# Tuning a minibinder against a Bradyrhizobium globin-like protein

The target was a putative globin-like protein from an unclassified Bradyrhizobium. Its binding site was a mostly helical surface, with greasy side chains interspersed among polar and charged ones.

Target sequence: MLTADEIGHVRSSFDMVFARATEMTTTFYNRLFELAPECRSMFPADMDVLKRDFIATLAVLVGSLDQMTGLLASTDILGRNHARYGVQPAHYPVVGEALLWTLAKSLGPHWTHEVEQAWRKVYDIIAQRMIAIPAGAPRP

The starting binder, 86 residues long: SRRRRTKRAARSMLRRHGVSPERLRALVRSGDVEGFVEYVTDAFAKKLPGFNYFDLPQIELAARAIAAFLFGSDDDDFFDFDDDDD

A model of the two together, with the target as the first chain:
């Protein structure tokens, strides 16, 4: 669960990052492919749509944080989508590392302990829900 | 404002991916969150031939973030994609 202070830290730091959206997008994908070079062939040759959607996705996510944890709490909804798309848990840590590294680089001295912990918590909540066991899988 | 930025970002993504504003409005009015997420995710995936699991975090997250924004609001003018001027 995100506190109001944590949401505030994420939103205030994102305001600063949004001013440098083009640089952040380039940094994120360069870092992702450094961490997982074998994945480059899994992405389209033309990355323009994904690059434009990267910062827009973050903007919508950050703007919806107070409602986002509630929507992600629905295990039935998440499980059906994950089963449909074959979610693989091993890749979420790589995406998270690339995101947090990019934020740290973009924010410089504004990447404080409080800002870092707030962003880590946001990503952990999202990743935990996104890698939940698909609804169609057997349960003990 | 942060809300206006969020609204513009969400509309821009939906418009770029050819989402029907009429269908989105119907899904929101009916409270069909999962149908909304499924429809938007499918529309986003159409632009990525050879869709793979590295695309999934961004695409599903975007769909769910947009849902979180819209299902908690009564902003009927959101679905007028034609009123965006740059």

The binder laid helix 4 across the site, with further contacts from helix 1, helix 3 and the loop leading into helix 4. Every structure here was a computer model of the pair, and every outcome a prediction, not a measurement. In each round, a script mutated the current lead, the best design so far, and the result was compared with that lead.

## Helix 3 and the front of helix 4

Round 1 made E34D+D55I. The binder's E34, in helix 3, had rested against target I77, while D55, in helix 4, only grazed target F43 and L50. The pair ranked better and became the current lead.

D34 now touched target T75, and I55 packed against F43 and L50. Replacing a carboxylate with a hydrocarbon beside two greasy residues was a plausible source of the gain, though neither mutation was tested alone.

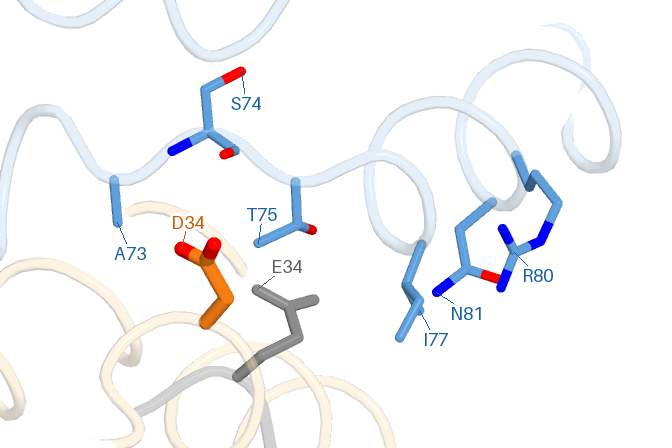
E34D near target T75 and I77, with the old side chain in gray, the new one in orange and target residues in blue. Each close-up shows one of several predicted models, with close polar atoms joined by dashes; the discussion ignores those that don't recur across predictions.

Round 2 tried Y53P near the start of helix 4, where the binder's tyrosine lay against target M42 and H91. It was predicted to be harmless but no advance, so the lead stayed. Proline kept both contacts. The aromatic ring seemed dispensable, and proline is often tolerated in a helix's first turn, where its missing backbone hydrogen costs little.

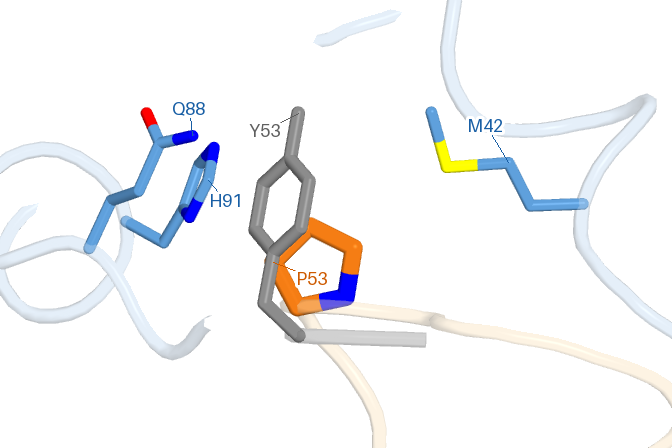
Y53P beside target M42, Q88 and H91.

Round 3 introduced A62E in the middle of helix 4, where the binder's alanine touched target T57. This was computed to be strongly unfavorable and was dropped. The glutamate hydrogen-bonded to T57, but it also brought a negative charge close to target D53, and binder H17 lost its packing against that aspartate. Repulsion and crowding probably outweighed the new bond.

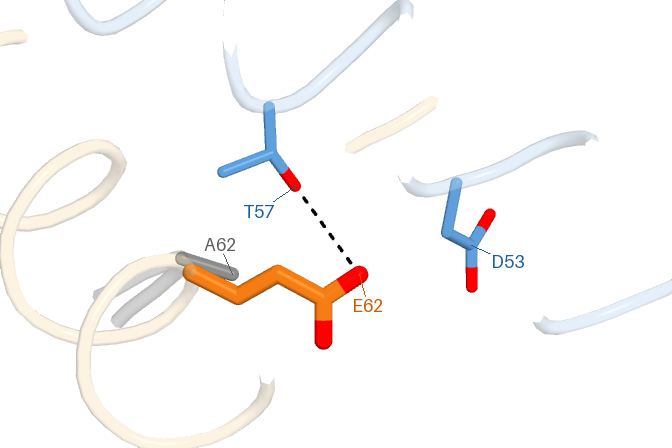
A62E with target D53 and T57.

## Helix 4 and its flanking helices

Round 4 combined R16D+I66W. In helix 1, the binder's R16 had packed against target V49 and R52 and, despite the latter's like charge, formed a salt bridge with target D53. I66, in helix 4, only brushed target V60. The variant ranked far worse and was discarded.

No reliable bound arrangement emerged, so there were no new contacts to read. Putting an acid opposite D53 could have turned attraction into repulsion, but the bulky tryptophan might also have been responsible.

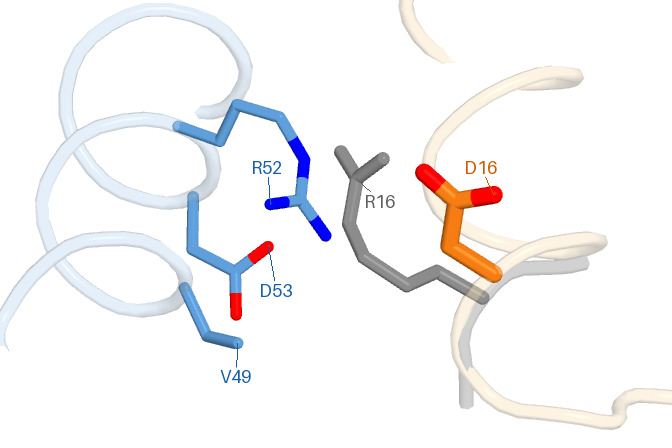
The R16D position with target V49, R52 and D53.

Round 5 tested V37F+R64K. The binder's V37, in helix 3, had no consistent contact with the target. R64, in helix 4, hydrogen-bonded to the backbone of target L71 and leaned on L71 and M130. The modelled interaction was about as strong as before, and the lead was retained.

F37 reached target I77 and L78, while K64 lay against L72, L78 and M130 without the backbone bond. Binder F54 and L61 lost contact with target V95 and M130, respectively, so gains and losses may have cancelled.

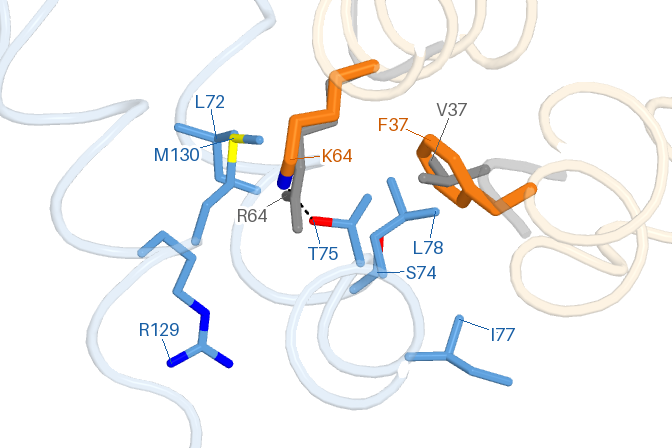
R64K+V37F among target L72, I77, L78 and M130.

Round 6 made A62Y+G72N, both in helix 4. The binder's A62 sat against target T57, and G72 had only a glancing contact with target Q67. The modelled interface deteriorated sharply, and neither mutation was kept.

Y62 touched target T57 and V60, while N72 remained peripheral. Elsewhere, binder M13 came away from T57, N52 lost its hydrogen bond to the backbone of target M42, and binder F54 left target F43. A large ring wedged into a tight spot could explain such scattered losses, although G72N could not be excluded.

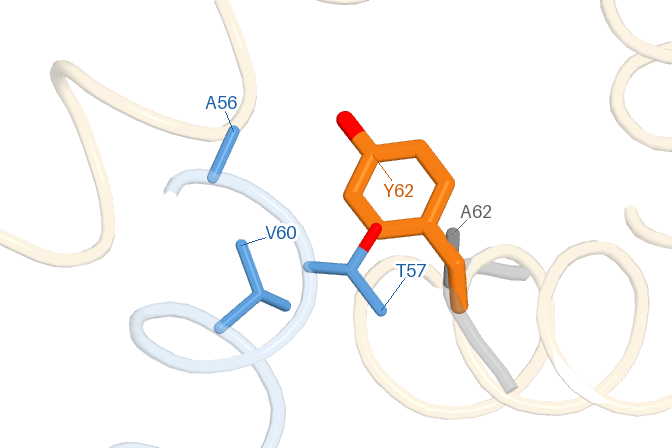
A62Y next to target A56, T57 and V60.

Round 7 tried V37I, slightly enlarging the helix 3 valine that had no regular target partner. It ranked about the same and was not adopted. Isoleucine merely skimmed target I77. Together with the earlier phenylalanine, this suggested a tolerant position where extra hydrophobic bulk bought little.

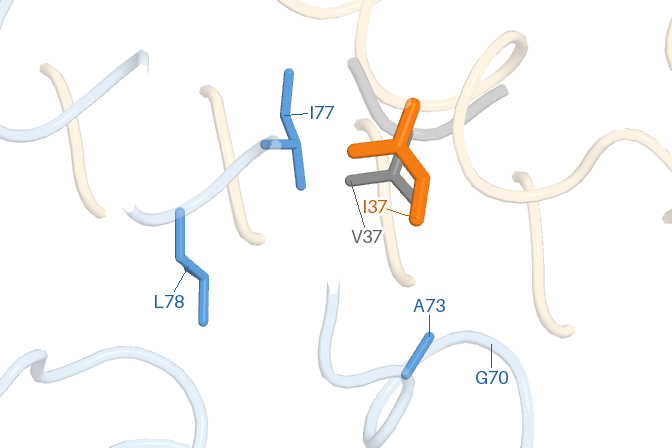
V37I near target I77 and L78.

Round 8 brought together A9V+L61F+F69I. The binder's A9, in helix 1, touched target A56. In helix 4, its L61 nestled among target T57, L61, I126 and M130, while F69 lightly met target V60 and S64. The combination was predicted to be very harmful and was rejected.

V9 added target A59 and I69 stayed marginal. F61 kept target L61 and I126 but exchanged T57 and M130 for L71 and L72. Binder Q58 lost its hydrogen bond to target Y29, and N52 its bond to the M42 backbone. Larger side chains may have unseated the binder, but no single mutation could be blamed.

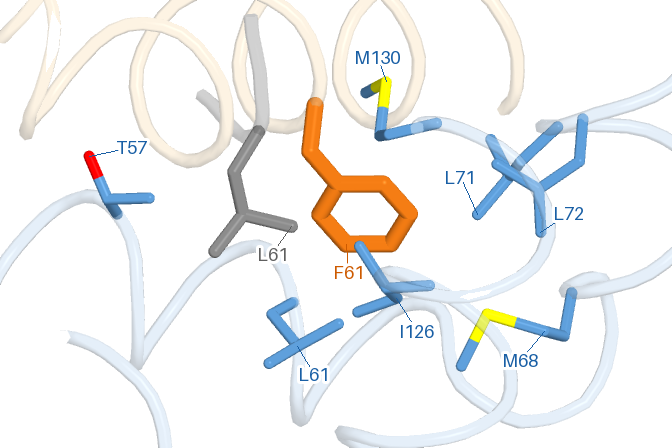
Binder L61F among target T57, L61, L71, L72, I126 and M130.

## Helix 1 and the loop

Round 9 paired A10L+F51A. The binder's A10, in helix 1, was only just in reach of target V60, and F51, in the loop, packed against target Y85. The modelled interaction got much weaker, leaving the lead unchanged.

L10 made firmer contact with V60, but A51 no longer held Y85. Along helix 1, binder R2, R5 and M13 lost packing against target R11, F14 and T57, respectively. The leucine may have displaced that helix, the alanine may have left a gap, or both.

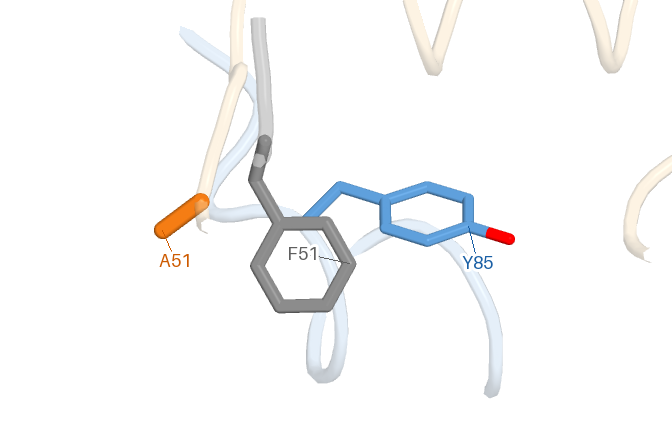
F51A opposite target Y85.

Round 10 changed one helix 1 residue, H17F. The binder's histidine had both touched and hydrogen-bonded to target D53. The mutant ranked far worse and was set aside. It could not be placed on the target with confidence. Phenylalanine offers a ring but no hydrogen-bond donor, so it likely left the aspartate pressed against a surface that could not satisfy it.

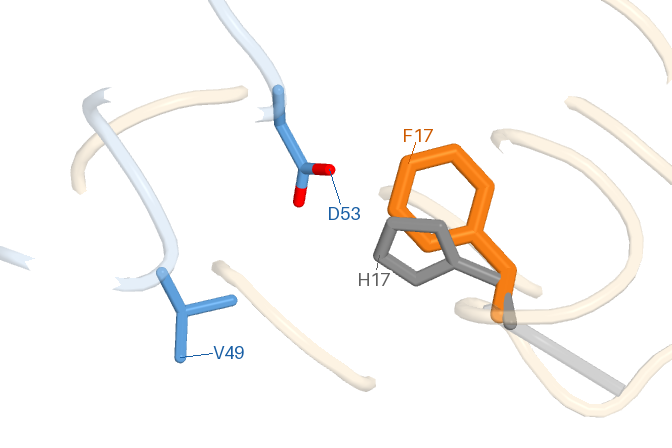
The H17F position with target V49 and D53.

## Around target Y92 and T57

Round 11 made P57M in helix 4, where the binder's proline touched target Y92. This was predicted to be helpful, and the mutant became the current lead.

Methionine kept Y92 and extended to target V87, H91 and V95, while binder Y53 also gained V87. Its long, flexible side chain apparently filled a largely hydrophobic pocket that proline could not reach into. Removing a proline from within the helix may have helped too.

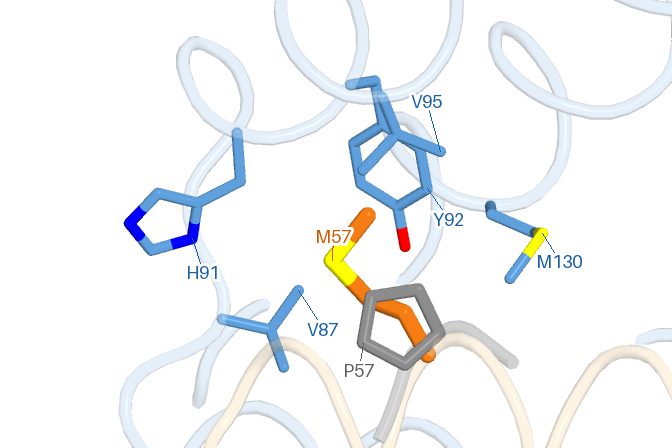
P57M with target V87, H91, Y92 and V95.

Round 12 tested F44R in helix 3, where the binder's phenylalanine sat at the fringe of target D53. The change was computed to be highly unfavorable and was not carried forward.

Arginine did form a salt bridge with D53, but binder H17 lost its hydrogen bond to the same residue. The newcomer may have competed with the histidine, and losing phenylalanine could also have loosened the binder's own core. An attractive charge pair was not enough.

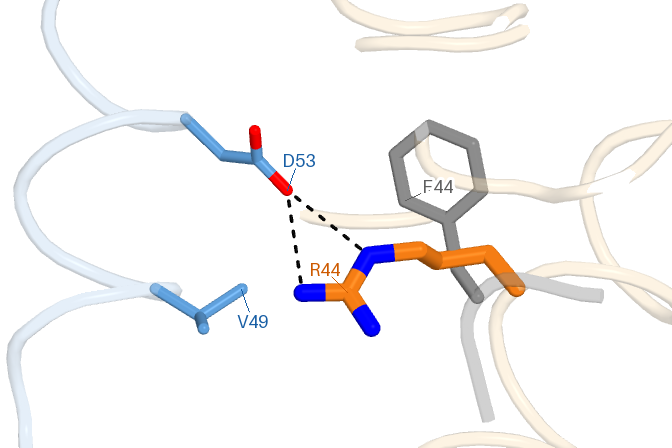
F44R near target V49 and D53.

Round 13 combined F51V+M57L+A62H. The binder's F51 had rested on target Y85, M57 had occupied the pocket of V87, H91, Y92 and V95, and A62 had touched T57. The modelled interface deteriorated badly, so the lead stood.

V51 still met Y85, but L57 lost the pocket and touched target M130 instead. H62 pressed against target D53 and T57, hydrogen-bonding to the threonine. The vacated pocket and the added bulk at binder position 62 were both reasonable suspects.

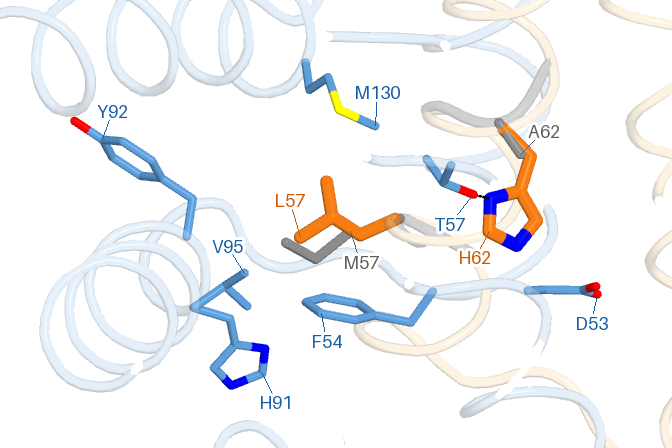
M57L+A62H with target D53, T57, Y92, V95 and M130.

Round 14 tried A62F+R64M in helix 4. The binder's A62 faced target T57, while R64 touched target L71 and hydrogen-bonded to the backbones of L71 and A73. The design ranked far worse and was dropped.

F62 met target T57 and V60. M64 traded the hydrogen bonds for packing against M68, L71, L72, T75 and L78. Binder M13 again lost T57, and M57 lost H91. Every variant that enlarged A62 had fared poorly, whether acidic, polar or aromatic, which pointed to limited space, though only A62E was tested alone.

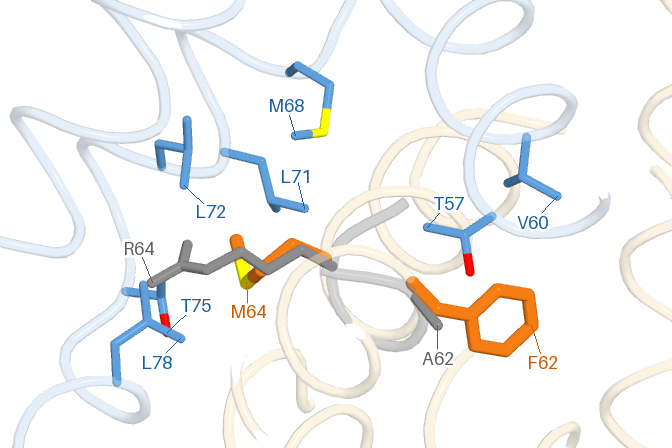
R64M+A62F with target T57, V60, L71, L72 and L78.

## The start of helix 1 and the turn into helix 4

Round 15 made R5F in helix 1. The binder's arginine had lain along target F14 and F18 and formed a salt bridge with D15. The mutation was computed to be neutral and was not kept. Phenylalanine packed against target F18 and A59, so hydrophobic contact perhaps compensated for the lost charge pair.

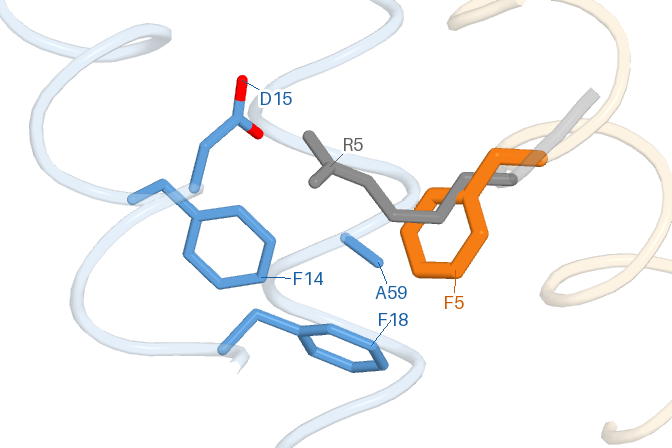
R5F beside target F14, D15, F18 and A59.

Round 16 introduced G50H+F51V+F54Y. In the binder's loop, G50 skirted target M42 and F51 touched Y85. Its F54, in helix 4, sat among target L32, C39, F43, H91 and V95. The modelled interface improved, making this the current lead.

H50 remained marginal and V51 kept Y85. Y54 held the phenylalanine's contacts and added target A36 and V94. Fuller occupation of that pocket was a likely explanation, but the mutations were not separated. F51V had also appeared in round 13, so it was evidently compatible with either outcome.

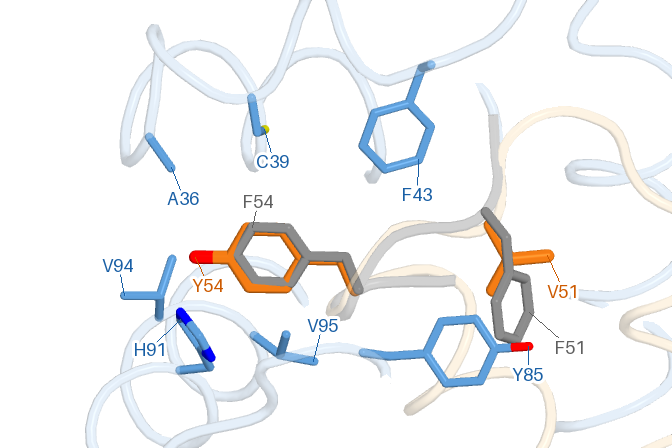
Binder F54Y+F51V with target A36, F43, Y85, V94 and V95.

## What this target wants from a binder

The round 16 design was the best overall, carrying E34D+G50H+F51V+F54Y+D55I+P57M. It ranked far better than the start, with a confidently predicted interface.

Final sequence: SRRRRTKRAARSMLRRHGVSPERLRALVRSGDVDGFVEYVTDAFAKKLPHVNYYILMQIELAARAIAAFLFGSDDDDFFDFDDDDD

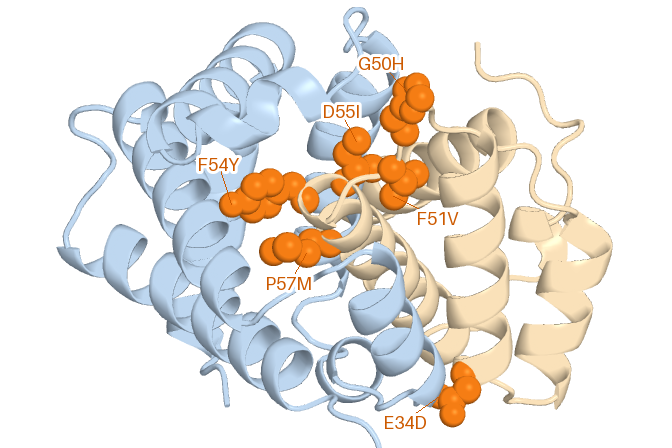
The final complex, with the target in pale blue, the binder in pale orange and side chains that differ from the start as orange spheres.

The predictions favored hydrophobic packing at the front of helix 4. That meant an aromatic at binder position 54 among target L32, F43 and V95, isoleucine at 55 against F43 and L50, and methionine at 57 reaching V87, H91, Y92 and V95. Of these, only methionine was shown to help on its own. Valine sufficed at binder position 51 to meet target Y85.

The models also favored keeping the polar partners of target D53: binder H17 and, less certainly, R16. Binder N52 and Q58 supplied hydrogen bonds to the target's M42 backbone and Y29, while binder L61 packed against target T57, L61 and I126. Binder positions 5, 37 and 53 appeared more forgiving.

Above all, the predictions favored a small residue at binder position 62, opposite target T57. They argued against placing acids near target D53 or disturbing its bond with H17, and, more tentatively, against adding bulk at binder positions 9, 10 and 61.